# Antibody changes at the surface of a FeoA-like domain

The binder covers a protruding loop on its target, along with parts of the neighboring strands and a rim of lysine and arginine side chains. The target is a ferrous iron transporter FeoA-like domain-containing protein from the Terrabacteria group, and the binder is an antibody Fv. All structures and binding outcomes here come from computation, and none has been measured.

Target: MMTFAELKKGMSARIVEVPSVGDDHRRLMEMGLVKNTEFRVIKVAPLGDPIEIDLRGYRLCLRKQEMTGFGVEVF

Starting design: VH: QVELVQSGAEVKKPGESLKISCKGSGYSLTDSHVGWVRQAPGKGLEWMGEILPDDGYIEYSPSFQGQVTISADKSISTAYLQWSSLKASDTAMYYCARIEKDIHAFAYWGQGTLVTVSS VL: DIALTQPASVSGSPGQSITISCTGTSSDIDLPLYVSWYQQHPGKAPKLMIYEDSKRPSGVSNRFSGSKSGNTASLTISGLQAEDEADYYCSSLGKDFSILVFGGGTKLTVL

Binder residues are labeled HC (heavy chain) or LC (light chain) and numbered sequentially along each chain. Unlabeled residues belong to the target.

The loop runs from Ala45 to Pro50. At the start, Leu47 lies among HC His33, HC Ile99, HC Phe106 and LC Leu100, while Pro46 meets HC Trp47, HC Glu50 and LC Leu93. At the rim, the heavy chain reaches Lys8 and Lys9, and the light chain reaches Lys43 and Arg63. Each round alters the best design so far, called the incumbent, and is judged against it.

## 1. HC Glu50Trp

With HC Glu50Trp, predicted affinity is far lower. The CDR-H2 glutamate rests against Pro46 and hydrogen-bonds to the Leu47 backbone. The variant cannot be placed reliably, but tryptophan probably forfeits that bond and crowds the loop. The incumbent stays.

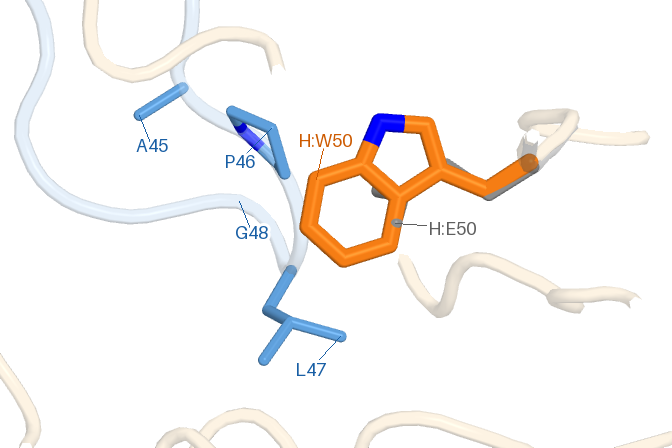
HC Glu50Trp is overlaid on the earlier pose, with the old side chain gray, the new one orange and target Ala45 to Gly48 blue. These views use one predicted model apiece and draw its polar contacts as dashes; some don't hold up in repeat predictions, and the text doesn't count them.

## 2. HC His33Leu

HC His33Leu leaves predicted binding essentially unchanged. The CDR-H1 histidine touches Leu47 and Gly48, whereas leucine reaches only Leu47. Among other shifts, HC Asp54 loses its salt bridge to Lys8 and LC Tyr34 gains a hydrogen bond to Asp49. Histidine is retained.

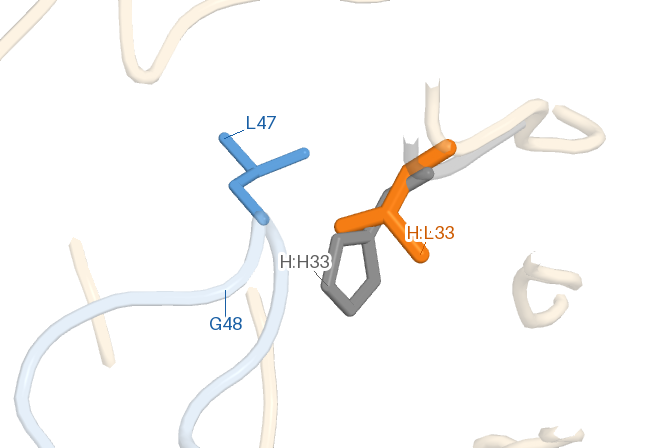
HC His33Leu is shown beside target Leu47 and Gly48.

## 3. LC Leu100Arg

The LC Leu100Arg variant is predicted to bind worse. The CDR-L3 leucine makes a nonpolar contact with Leu47. No dependable pose emerges for arginine, though burying a charge here would plausibly be costly. Leucine stays.

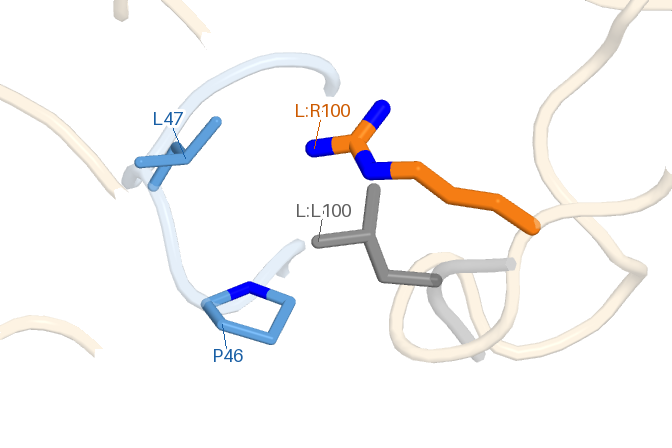
LC Leu100Arg appears with target Pro46 and Leu47.

## 4. HC His33Tyr

Predicted affinity is about level after HC His33Tyr. Tyrosine covers Leu47 and Gly48 as histidine does, suggesting room for a larger ring. Salt bridges to Lys8 and Arg63 disappear, while contacts with Asp49 and Pro46 form elsewhere. The change is set aside.

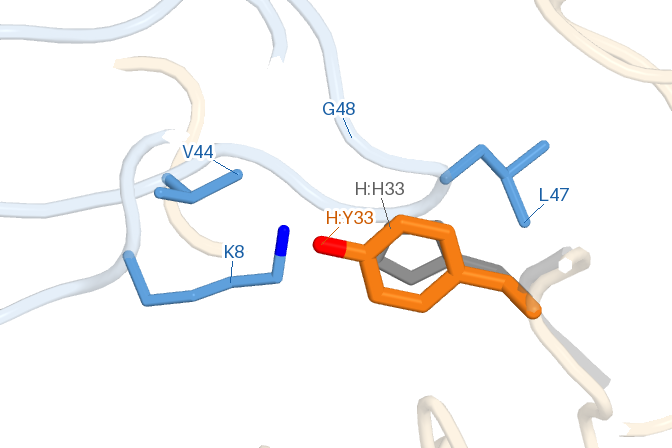
HC His33Tyr is drawn with target Lys8, Val44, Leu47 and Gly48.

## 5. LC Ile99Thr

LC Ile99Thr makes little difference to predicted binding and is not kept. Both side chains only graze Pro46, so this CDR-L3 position seems to contribute little directly.

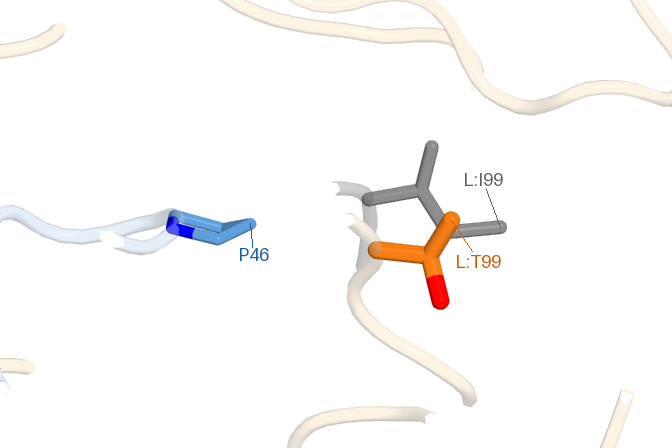
LC Ile99Thr is shown near target Pro46.

## 6. HC Tyr57Glu

HC Tyr57Glu is computed to be roughly neutral. Both CDR-H2 residues lie against Lys9, and glutamate forms no salt bridge despite its complementary charge. Elsewhere HC Leu52 meets Lys8, but HC His33 and LC Tyr34 lose contacts with the loop. The incumbent stands.

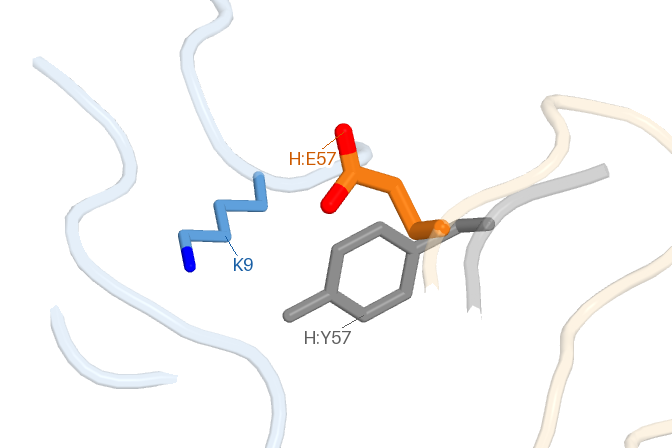
HC Tyr57Glu appears beside target Lys9.

## 7. HC Ala105Gly and LC Ile99Thr

Together, HC Ala105Gly and LC Ile99Thr leave predicted binding about the same. Before and after, the two positions merely brush Leu47 and Pro46, respectively. HC His104 loses its hydrogen bond to the Leu47 backbone with no evident net cost. Neither change is kept.

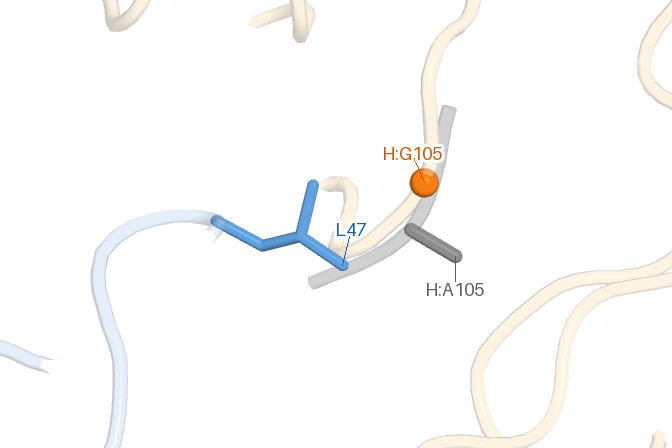
HC Ala105Gly is shown with target Leu47.

## 8. HC Ile99Thr

With HC Ile99Thr, predicted affinity is higher. Both CDR-H3 residues contact Leu47. Threonine keeps the branched shape but is smaller and more polar, which may ease the fit. The contacts do not establish this, since none is gained and LC Tyr34 loses its Pro50 contact and its hydrogen bond to Arg63. This variant becomes the incumbent.

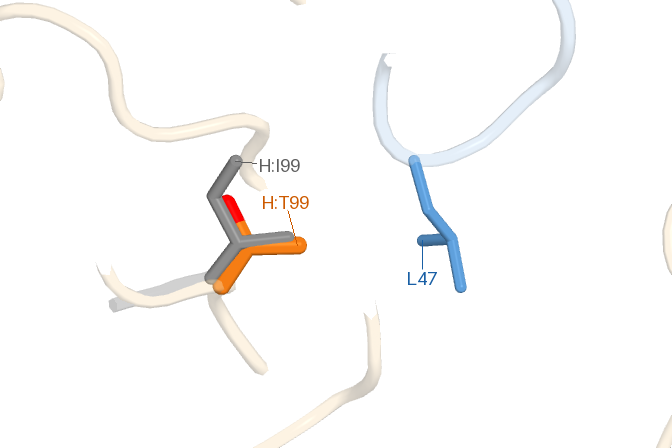
HC Ile99Thr is drawn beside target Leu47.

## 9. HC Tyr57Asn and HC His104Pro

Pairing HC Tyr57Asn with HC His104Pro makes the modelled interaction stronger. Asparagine largely withdraws from Lys9. In CDR-H3, histidine bonds to the Leu47 backbone and touches Leu47, Asp49 and Lys64, while proline keeps only the Asp49 contact. LC Tyr34 regains its bond to Arg63. This round cannot apportion the credit, and both changes are carried forward.

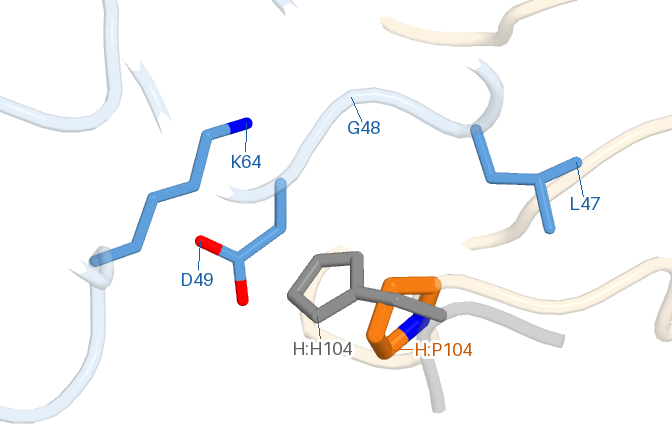
HC His104Pro appears with target Leu47, Gly48, Asp49 and Lys64.

## 10. HC His33Phe and HC Ala105Trp

Combining HC His33Phe with HC Ala105Trp makes the modelled interaction weaker. Phenylalanine preserves the Leu47 and Gly48 contacts, and tryptophan, like alanine, scarcely reaches Leu47. Contacts shift in both chains, with LC Phe97 leaving Pro50. Either change could be responsible, and both are dropped.

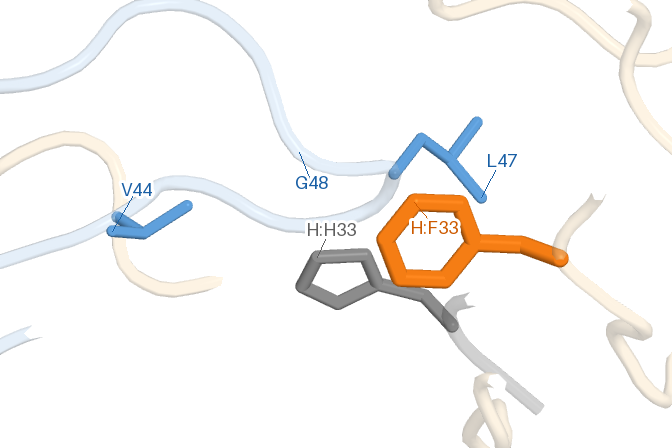
HC His33Phe is shown with target Val44, Leu47 and Gly48.

## 11. HC Pro104His

The reversal HC Pro104His leaves predicted binding effectively unchanged. Histidine recovers its backbone bond and its Leu47 and Lys64 contacts, while LC Tyr34 loses its bond to Arg63. Since HC Asn57 is still present, it probably accounts for the gain in round 9, although its contacts do not reveal why. Proline remains.

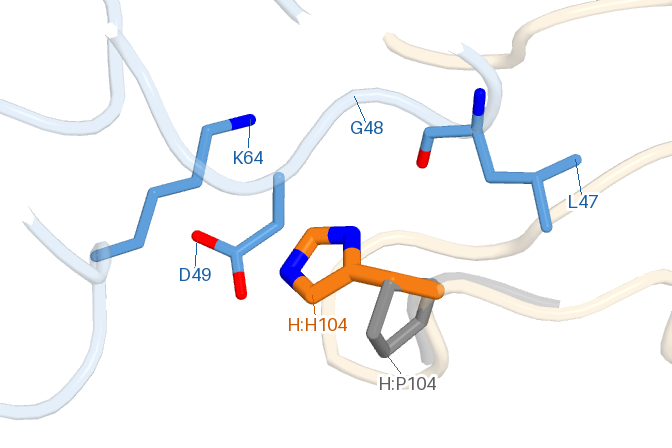
HC Pro104His is drawn with target Leu47, Gly48, Asp49 and Lys64.

## 12. LC Ile99His and LC Leu100Trp

The variant carrying LC Ile99His and LC Leu100Trp is predicted to bind far worse. The original isoleucine hardly meets Pro46, whereas the leucine sits against Leu47. Crowding by tryptophan is plausible, but the pose is uncertain and neither change is tested alone. The incumbent holds.

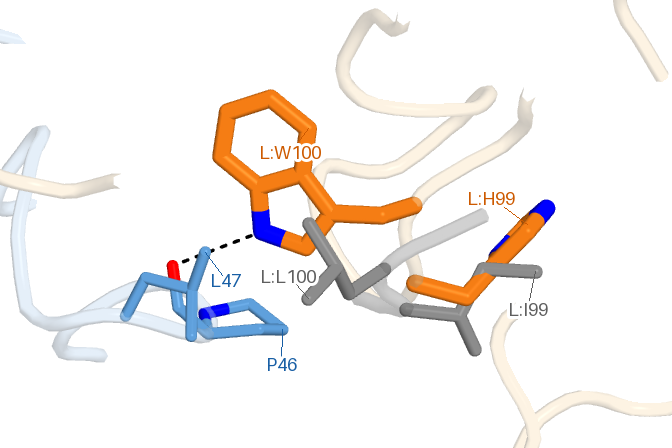
LC Ile99His and LC Leu100Trp appear with target Pro46 and Leu47.

## 13. HC Glu50Ser

HC Glu50Ser is computed to be about neutral. Serine still touches Pro46 but gives up the Leu47 backbone bond, perhaps offset by a new bond from HC His33 to the Pro46 backbone. This points to bulk as the likelier problem in round 1. Glutamate stays.

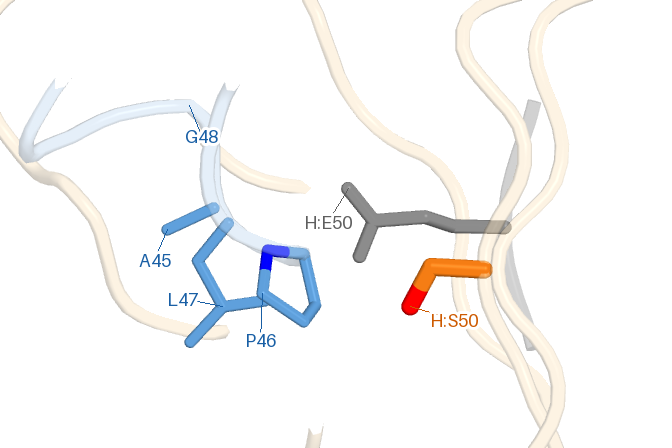
HC Glu50Ser is shown beside target Ala45 to Gly48.

## 14. LC Tyr34Phe

Predicted affinity hardly moves with LC Tyr34Phe. The CDR-L1 ring still lies against Arg63, but without a hydroxyl it cannot form the hydrogen bond, which therefore appears dispensable. The change is not adopted.

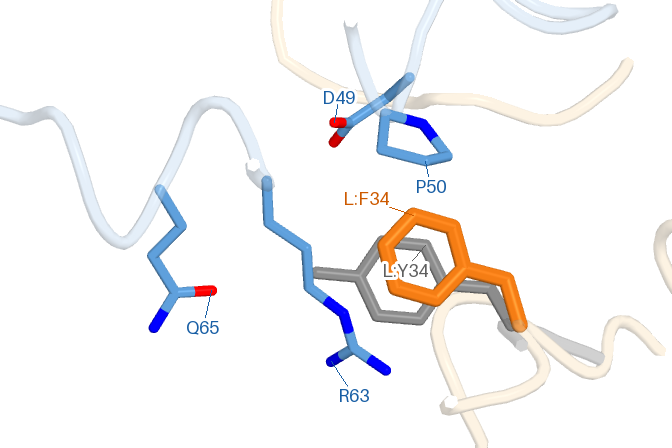
LC Tyr34Phe is drawn with target Asp49, Pro50, Arg63 and Gln65.

## 15. LC Tyr34His

With LC Tyr34His, predicted binding is improved. Histidine also touches Arg63 without the hydrogen bond, and LC Leu31 now settles against Pro50 and Arg63. The smaller ring may let CDR-L1 approach more closely than tyrosine or phenylalanine allows. The incumbent takes on this change.

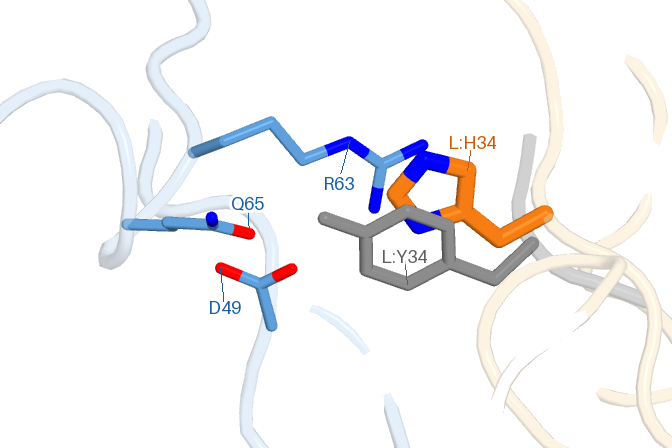
LC Tyr34His appears with target Asp49, Arg63 and Gln65.

## 16. LC Phe97Asp

LC Phe97Asp is computed to be unfavorable. Both CDR-L3 residues contact Pro50, but a small carboxylate is probably a poor substitute for an aromatic face against proline's nonpolar ring. Phenylalanine is retained.

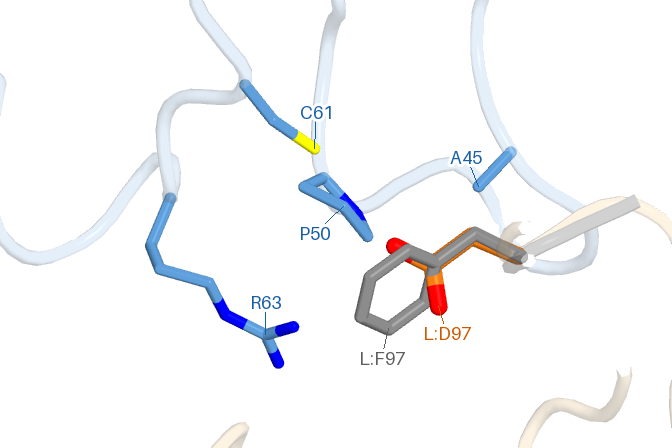
LC Phe97Asp is shown with target Ala45, Pro50, Cys61 and Arg63.

## 17. HC Ala105Trp

HC Ala105Trp alone reduces predicted binding and is dropped. Like alanine, tryptophan only skims Leu47. HC Asp102 gains a salt bridge to Lys64, but HC His33 leaves Gly48 and HC Leu52 leaves Lys8. Since glycine is tolerated, added bulk may be displacing neighbors, which could also explain round 10.

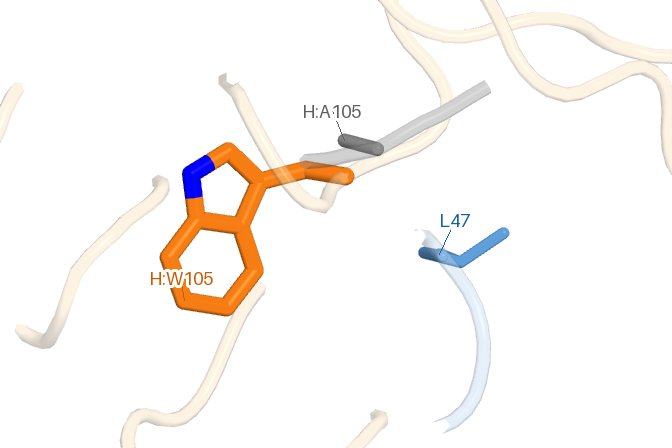
HC Ala105Trp is drawn near target Leu47.

## The best design and what the target favors

The round 15 design ranks highest. It carries HC Tyr57Asn, HC Ile99Thr, HC His104Pro and LC Tyr34His, and is predicted to bind far better than the start, with moderate confidence in the modelled interface.

Final design: VH: QVELVQSGAEVKKPGESLKISCKGSGYSLTDSHVGWVRQAPGKGLEWMGEILPDDGNIEYSPSFQGQVTISADKSISTAYLQWSSLKASDTAMYYCARTEKDIPAFAYWGQGTLVTVSS VL: DIALTQPASVSGSPGQSITISCTGTSSDIDLPLHVSWYQQHPGKAPKLMIYEDSKRPSGVSNRFSGSKSGNTASLTISGLQAEDEADYYCSSLGKDFSILVFGGGTKLTVL

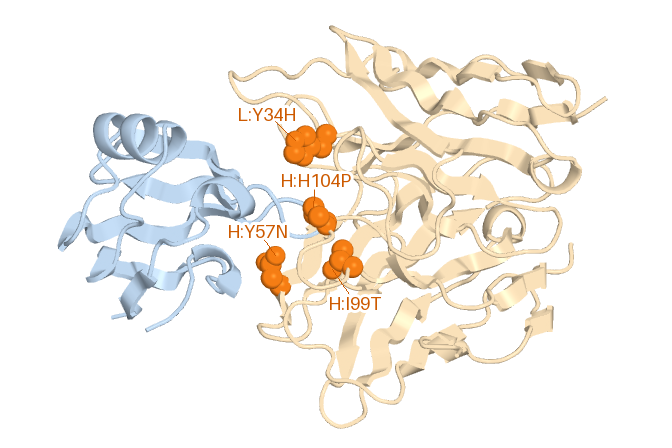
The whole complex shows the target in pale blue, the binder in pale orange and side chains differing from the start as orange spheres.

The predictions favor a close, largely nonpolar fit around the target loop. HC Phe106 and LC Leu100 meet Leu47, HC Trp47 and LC Leu93 meet Pro46, and the ring of LC Phe97 covers Pro50. They also favor compact polar residues: threonine at HC 99 beside Leu47, histidine at LC 34 beside Arg63 and, by inference, asparagine at HC 57 near Lys9.

Other positions are more permissive. HC 33 accepts histidine, leucine or tyrosine, HC 50 glutamate or serine, and HC 104 histidine or proline, so fit appears to matter more than any single hydrogen bond tested. The predictions argue against tryptophan at HC 50 or HC 105, probably against it at LC 100, and against putting a charge in place of LC Phe97 or LC Leu100.